Side chain by side chain: a nanobody against a glutaredoxin

The target is a glutaredoxin domain-containing protein from Caudoviricetes.

Target sequence: MMYIIYGKKDCAACDQAQKLLERKGVMHNVLKLDEDYDMEHLMEVCETLECVPPRSFPFIVKAFGLPEGEGDYALTLASLQMELGK

Starting nanobody, numbered sequentially along the chain: QLQLQESGPGLVKPSETLSLTCTVSGGSIFDRYNIWGWIRQPPGKGLEWIGDIYYSGIARYNPSLENRVTISVDTSKNQFSLKLSSVTAADTAVYYCARFEVGSSDGLEPDVRGQGTLVTVSS

Predicted starting complex, target first:
């Protein structure tokens, strides 16, 4: 299981999510828009997860490493904080 | 030019359901890069995000309201709607429907907003 942060350059909320995961010692990967992925890829992820596309960044996925992304779900910074504590 | 217009009763009794419809004109609600939402402003207070919906029918809600709120979309009528159940005086507010752009750097400001409709919860 790991968290995937879909973020962008100059994003304070993205930095907060990364620092939270680092403090909690949780396996994670940080991706940056137009460096590691594009909006088309993000839209495909949202379609696969059957979730509302994000209005703002970060967009976070909890990935369980199961075939075809079984059980994976999306999080915001706020819901990540609720799951892990600040 | 795309426009949003709220419609519905301006007066709702406590414990009943607040029901509003947003009619989209000058554009299509069937849009891959837009999200359709509801925000409100209680008297003397700031704006509060209620929830939003994608044209697919998948919705997302403010956790503080999620037990009482339902948002629906009807692409054939180019409309989306809000139902807020079990209302109290605290739900008195100006209600706005809005369009949000996917992945905007702010994400808090709609790129199109309706003019708003006052809904009063009173006996």
């Amino acid at each position: 299981m790991m968290y995937i942060i879909y973020g962008k350059k100059d994003c304070a909320a993205c930095d907060q999510a990364q620092k939270l995961l680092e403090r909690k010692g949780v396996m994670h990967n940080v991706l940056k828009l137009d460096e590691d992925y594009d909006m088309e890829h993000l839209m495909e992820v949202c379609e696969t997860l059957e979730c509302v596309p994000p209005r703002s960044f970060p967009f976070i996925v909890k990935a369980f490493g199961l075939p075809e992304g079984e059980g994976d779900y999306a999080l915001t910074l706020a819901s990540l904080q609720m799951e892990l504590g600040k | 030019q795309l426009q949003l217009q709220e419609s519905g009763p301006g007066l709702v009794k406590p414990s009943e359901t607040l029901s509003l419809t947003c009619t989209v004109s000058g554009g299509s609600i069937f849009d891959r890069y837009n999200i359709w939402g509801w925000i409100r402003q209680p008297p003397g207070k700031g704006l509060e995000w209620i929830g939003d919906i994608y044209y697919s029918g998948i919705a997302r809600y403010n956790p503080s309201l999620e037990n009482r709120v339902t948002i629906s979309v009807d692409t054939s009528k180019n409309q989306f709607s809000l139902k807020l159940s079990s209302v109290t005086a605290a739900d008195t507010a100006v209600y706005y429907c809005a369009r949000f752009e996917v992945g905007s750097s702010d994400g808090l400001e709609p790129d199109v907003r309706g003019q708003g409709t006052l809904v009063t919860v009173s006996s």

Every structure and outcome here reflects how a prediction model sees the interface, and none comes from an experiment.

What happens when the binder's Ala59 goes to Ile and Gly107 to Gln? The pair is predicted to destabilize the complex severely. In the starting design, our first parent, Ala59 in CDR2 only grazes target Val52, and Gly107 in CDR3 brushes target Arg55 and Ser56. The variant cannot be placed with confidence. Added bulk may be the trouble, though such light contacts explain little.

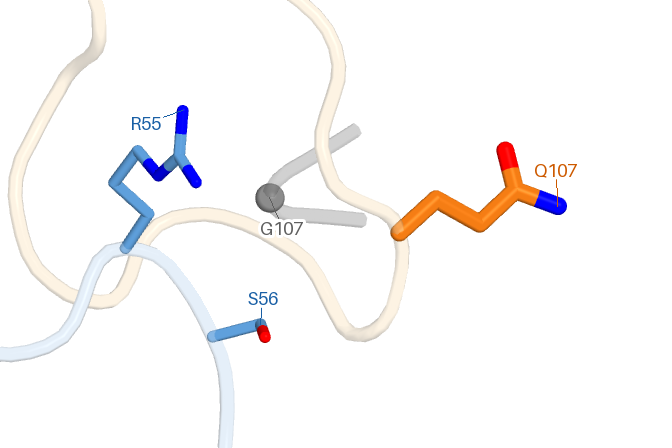
Gly107 to Gln near target Arg55 and Ser56, with the old residue in gray, the new one in orange and the target in blue. Dashes in these pictures mark polar contacts in a single prediction; the text counts only contacts that most of the models share.

What about Ala59 to Val with Arg60 to Tyr? This step is predicted to bind far worse. The parent's Arg60, in CDR2, rests against target Val52 but sits close to another positive charge, target Arg55. Tyrosine would remove that repulsion, yet no reliable binding arrangement emerges, so removing the charge is apparently not enough in this pairing.

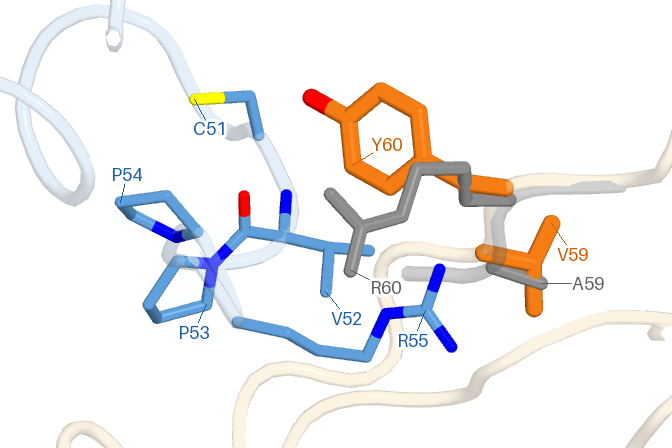
Arg60 to Tyr and Ala59 to Val, overlaid on the parent's pose beside target Val52 and Arg55.

How does Arg60 to Leu fare alongside Gly107 to Ala? It is expected to hurt badly. Leucine could in principle keep arginine's nonpolar contact with target Val52, and alanine adds just a methyl near target Arg55 and Ser56. Still, the binder's position becomes uncertain, and neither change can be singled out.

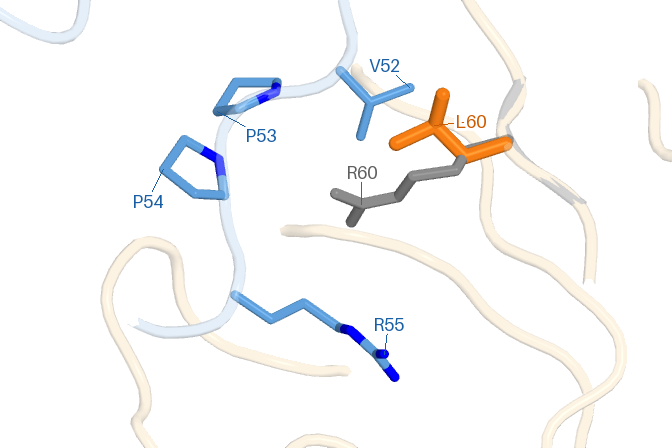
Arg60 to Leu, superimposed on the parent's pose near target Val52 and Arg55.

And Tyr54 to Leu with Gly103 to Asp? These changes are predicted to weaken binding greatly. In the parent, Tyr54 in CDR2 lies against target Pro53, while Gly103 in CDR3 makes backbone-to-backbone hydrogen bonds with target Pro54 and Arg55. The variant has no dependable placement. Losing an aromatic ring against proline could be costly, as could burying a charge.

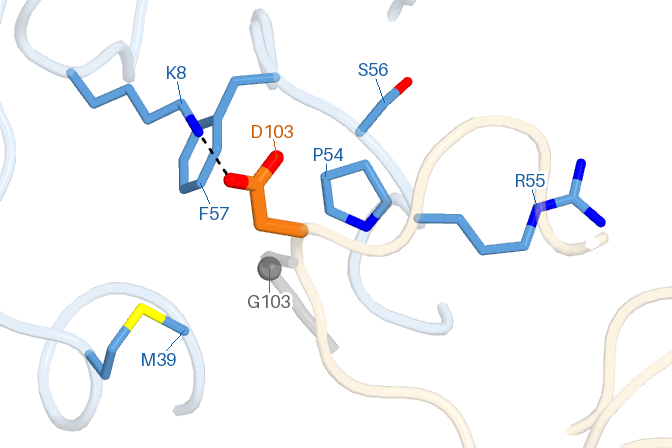
Gly103 to Asp among target Met39, Pro54, Arg55, Ser56 and Phe57.

What comes of Ile35 to Tyr and Ser105 to Tyr? The variant is predicted to bind worse. The parent's Ile35, in CDR1, nestles against target Val52, Pro53 and Arg55, while Ser105 in CDR3 just reaches target Lys8. With both tyrosines the docking is unresolved, perhaps because a large ring fits poorly where isoleucine sat.

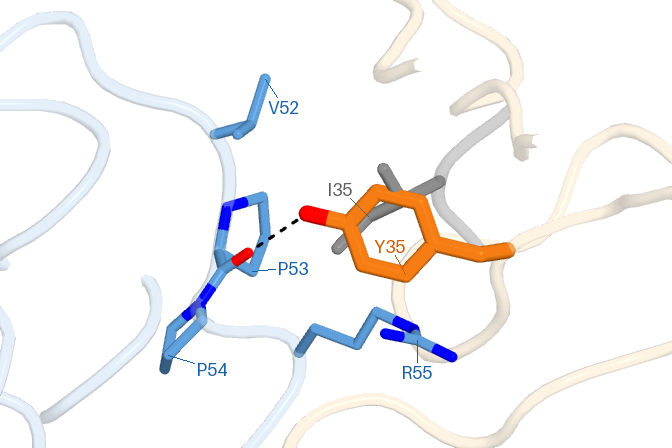
Ile35 to Tyr beside target Val52, Pro53 and Arg55.

What if CDR3 takes Glu101 to Pro and Leu108 to Gly? This step is predicted to stabilize the complex, and it becomes the parent. Binder Glu101 skimmed target Arg55, and proline skims both Pro54 and Arg55. Binder Leu108 had no lasting contact, while glycine lightly meets target Arg55 and Ser56. Binder Ile35 loses its contact with Arg55. These contacts hardly explain the gain, which may come from loop shape.

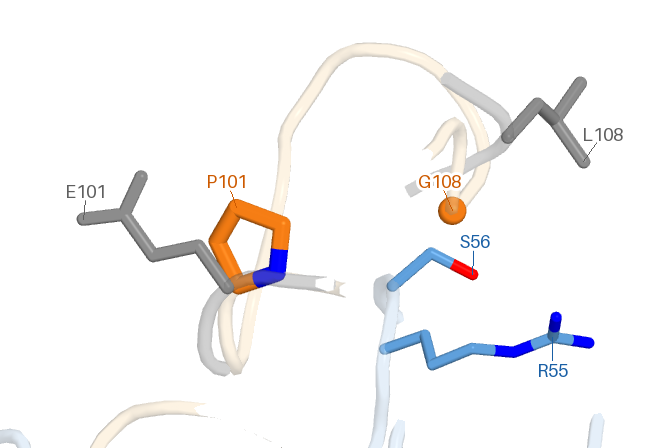
Glu101 to Pro and Leu108 to Gly near target Arg55 and Ser56.

How does this parent take Tyr33 to Ser with Arg60 to Trp? Binding is predicted to weaken sharply. The parent's Tyr33, in CDR1, hydrogen-bonds to target Glu40 and leans on Met43. Serine is probably too short to do both, and tryptophan puts a bulky ring by target Val52. No convincing complex forms in the prediction.

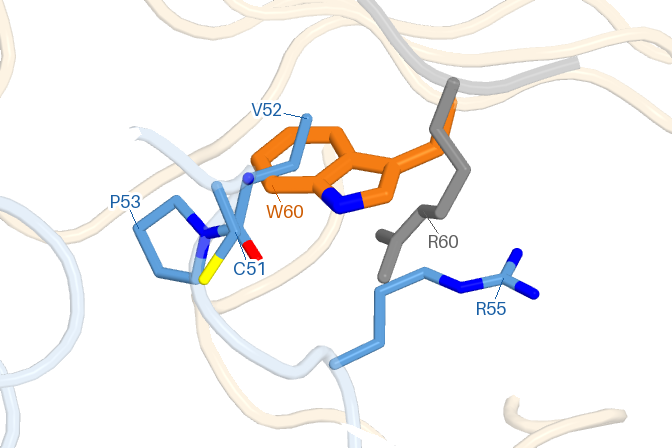
Arg60 to Trp, laid onto the parent's pose by target Cys51, Val52 and Arg55.

What about Tyr54 to Leu, this time with Gly103 to Arg? The combination is expected to hurt greatly, and it leaves the binding geometry in doubt. Binder Tyr54 here touches target Met43 and Pro53. Arginine would bring a positive charge to where binder Gly103 bonds with the backbone of target Pro54 and Arg55. Both charged replacements at 103 come with Leu54, so the blame cannot be divided.

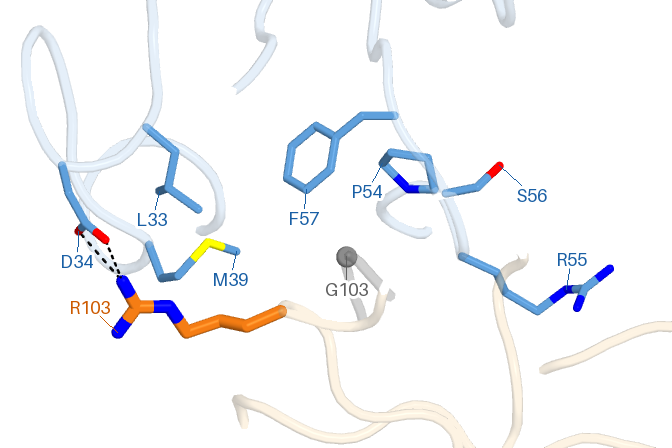
Gly103 to Arg near target Asp34, Met39, Arg55 and Phe57.

Where do Arg60 to Glu and Phe100 to Tyr lead? The design is predicted to bind better, and both changes carry forward. Binder Glu60 keeps the contact with target Val52, adds a hydrogen bond to its backbone and removes the like charge near target Arg55. In CDR3, Tyr100 lies against Arg55 as phenylalanine did. That arginine regains binder Ile35 and loses framework Trp49. Glutamate offers the clearer explanation, but it is not tested alone.

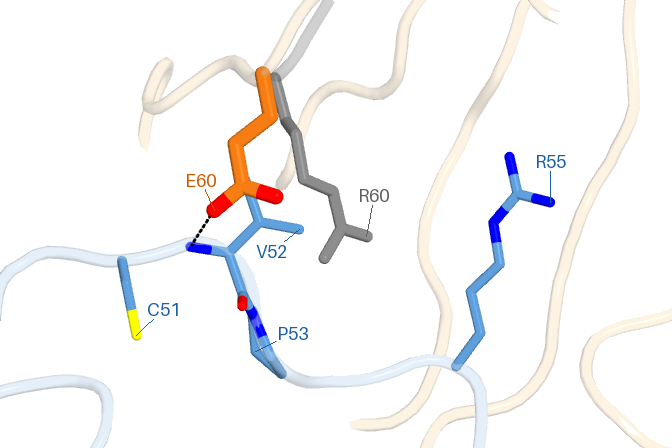
Arg60 to Glu beside target Cys51, Val52, Pro53 and Arg55.

What do Tyr33 to Lys and Asp52 to Glu do? They are predicted to destabilize the complex. Binder Lys33 gives up tyrosine's contacts with target Glu40 and Met43 and finds no steady partner, despite the acidic residues nearby. In CDR2, Glu52 keeps aspartate's salt bridge to target Arg55 and also presses against it, so the loss at 33 seems the likelier cause.

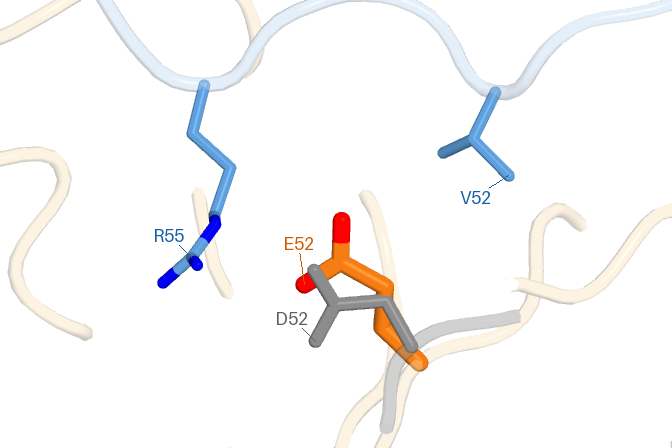
Asp52 to Glu with target Val52 and Arg55.

How about Arg32 to Met with Asp52 to Gly? This variant is predicted to bind much worse. In CDR1, Met32 still touches target Met43 but lacks arginine's salt bridges to Glu40 and Glu47. Binder Gly52 loses the bridge to target Arg55. Binder Glu60 takes up that pairing but drops its hydrogen bond to target Val52, and binder Tyr33 and Ile35 lose their holds on Glu40 and Pro53. New packing by binder Trp49 and Val102 apparently cannot compensate.

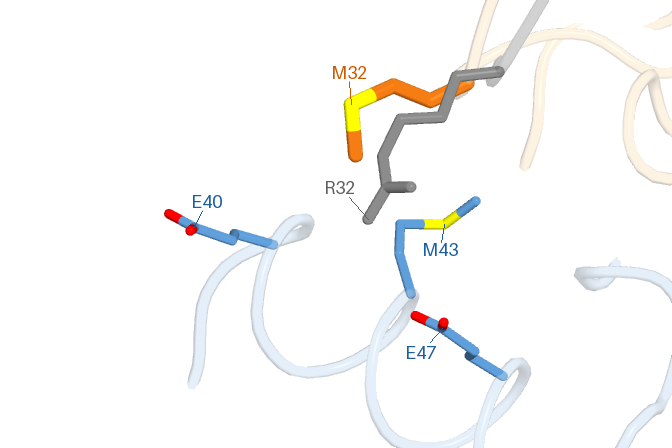
Arg32 to Met facing target Glu40, Met43 and Glu47.

What follows from the binder's Tyr55 to His and Ser104 to Gly? The step is expected to help, and it is kept. Neither residue at CDR2 position 55 holds a target contact, and Gly104 in CDR3 preserves serine's backbone hydrogen bond with target Arg55. The gains appear elsewhere, as binder Tyr54 meets target Met43 and binder Val102 meets Met39. Glycine may let the loop settle differently.

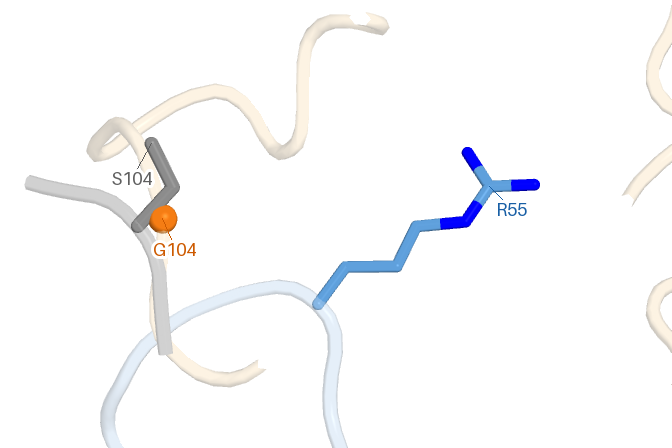
Ser104 to Gly next to target Arg55.

What happens with Asp31 to Asn, Asn34 to Leu, Ala59 to Thr and Gly103 to Val together? They are predicted to strengthen binding, and all four join the parent. CDR1 positions 31 and 34 still make no steady contact, and binder Thr59 grazes target Val52 as alanine did. Binder Val103 keeps glycine's backbone bonds and adds a side chain against target Met39, Pro54, Ser56 and Phe57. The previous step's new contacts disappear, as does binder Tyr33's hydrogen bond to target Glu40. Covering this largely nonpolar patch plausibly outweighs those losses, though the other changes may contribute.

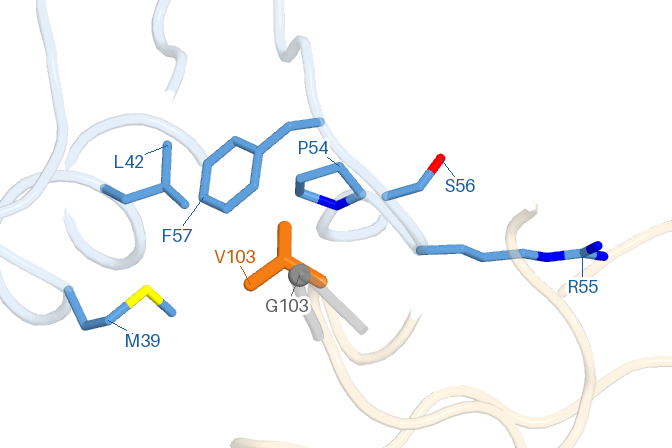
Gly103 to Val among target Met39, Pro54, Ser56 and Phe57.

And Tyr33 to Phe, Thr59 to His, Tyr100 to Lys and Ser105 to Met? The set is predicted to destabilize the complex greatly. Binder Phe33 and His59 keep their predecessors' contacts, while Met105 loses serine's faint touch on target Arg55 and Ser56. Binder Lys100 still lies against Arg55, but its positive charge may be unwelcome there. Binder Glu60 trades its hydrogen bond to target Val52 for a salt bridge with Arg55, and binder Val103 loses its backbone bond to that arginine.

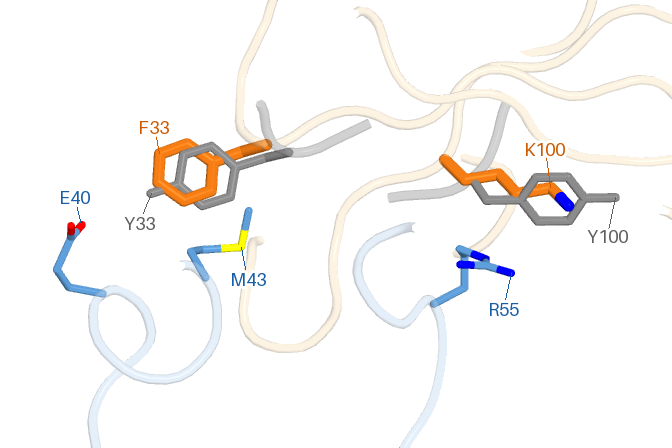
Tyr33 to Phe and Tyr100 to Lys with target Glu40, Met43 and Arg55.

How do Ile58 to Met and Tyr100 to Gln fare? They are expected to hurt a great deal. In CDR2, Ile58 touches target Glu50 and Cys51, whereas methionine keeps only Glu50. Binder Gln100 stays against target Arg55, joined by Trp49, but offers no aromatic face. Binder Ile35 loses target Pro53 and binder Glu60 loses its bond to Val52, suggesting a poorer fit along this target loop.

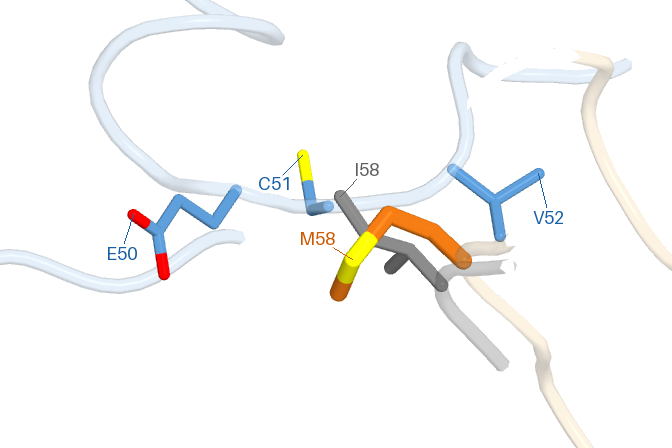
Ile58 to Met beside target Glu50, Cys51 and Val52.

What of Arg32 to Val with Val103 to Leu? Predicted binding is about unchanged, so the parent stays. Binder Val32 gives up the salt bridges to target Glu40 and Glu47 and scarcely reaches Met43. Binder Leu103 keeps valine's contacts and extends to target Leu42. A gain may offset a loss, or both changes may matter little.

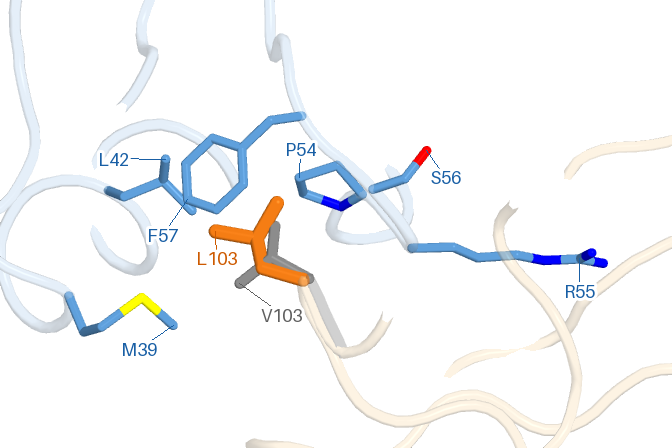
Val103 to Leu among target Met39, Leu42, Pro54 and Phe57.

The best design is predicted to bind far better than the start, with a confidently modelled interface. It carries Asn31, Leu34, His55, Thr59, Glu60, Tyr100, Pro101, Val103, Gly104 and Gly108.

Final sequence: QLQLQESGPGLVKPSETLSLTCTVSGGSIFNRYLIWGWIRQPPGKGLEWIGDIYHSGITEYNPSLENRVTISVDTSKNQFSLKLSSVTAADTAVYYCARYPVVGSDGGEPDVRGQGTLVTVSS

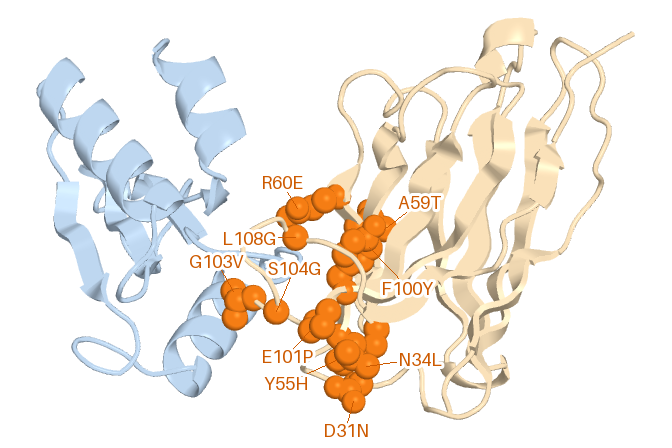
The whole final complex, with the target pale blue, the binder pale orange and side chains that differ from the start as orange spheres.

The predictions favor a binder built around the target loop from Glu50 to Phe57, especially Arg55. That arginine is best served by an acid at binder position 52, an aromatic ring at 100 and backbone hydrogen bonds from 103 and 104. Binder Ile35, Tyr54, Ile58 and Val102 cover the stretch from Glu50 to Pro53, while Glu60 bonds to its backbone. A nonpolar side chain at 103, valine or perhaps leucine, suits the patch around target Met39 and Phe57.

Beyond that loop, the favored design keeps binder Tyr33 against target Met43, pairs binder Asp106 with target Lys8, and bridges binder Arg32 to target Glu40 and Glu47, although those last bridges may be dispensable. Because changes always come in groups, the warnings are inferences. The predictions disfavor large uncharged side chains at binder position 60, charges at 103, a bulky ring at 35, removing the acid at 52, and giving up the rings at 33, 54 or 100.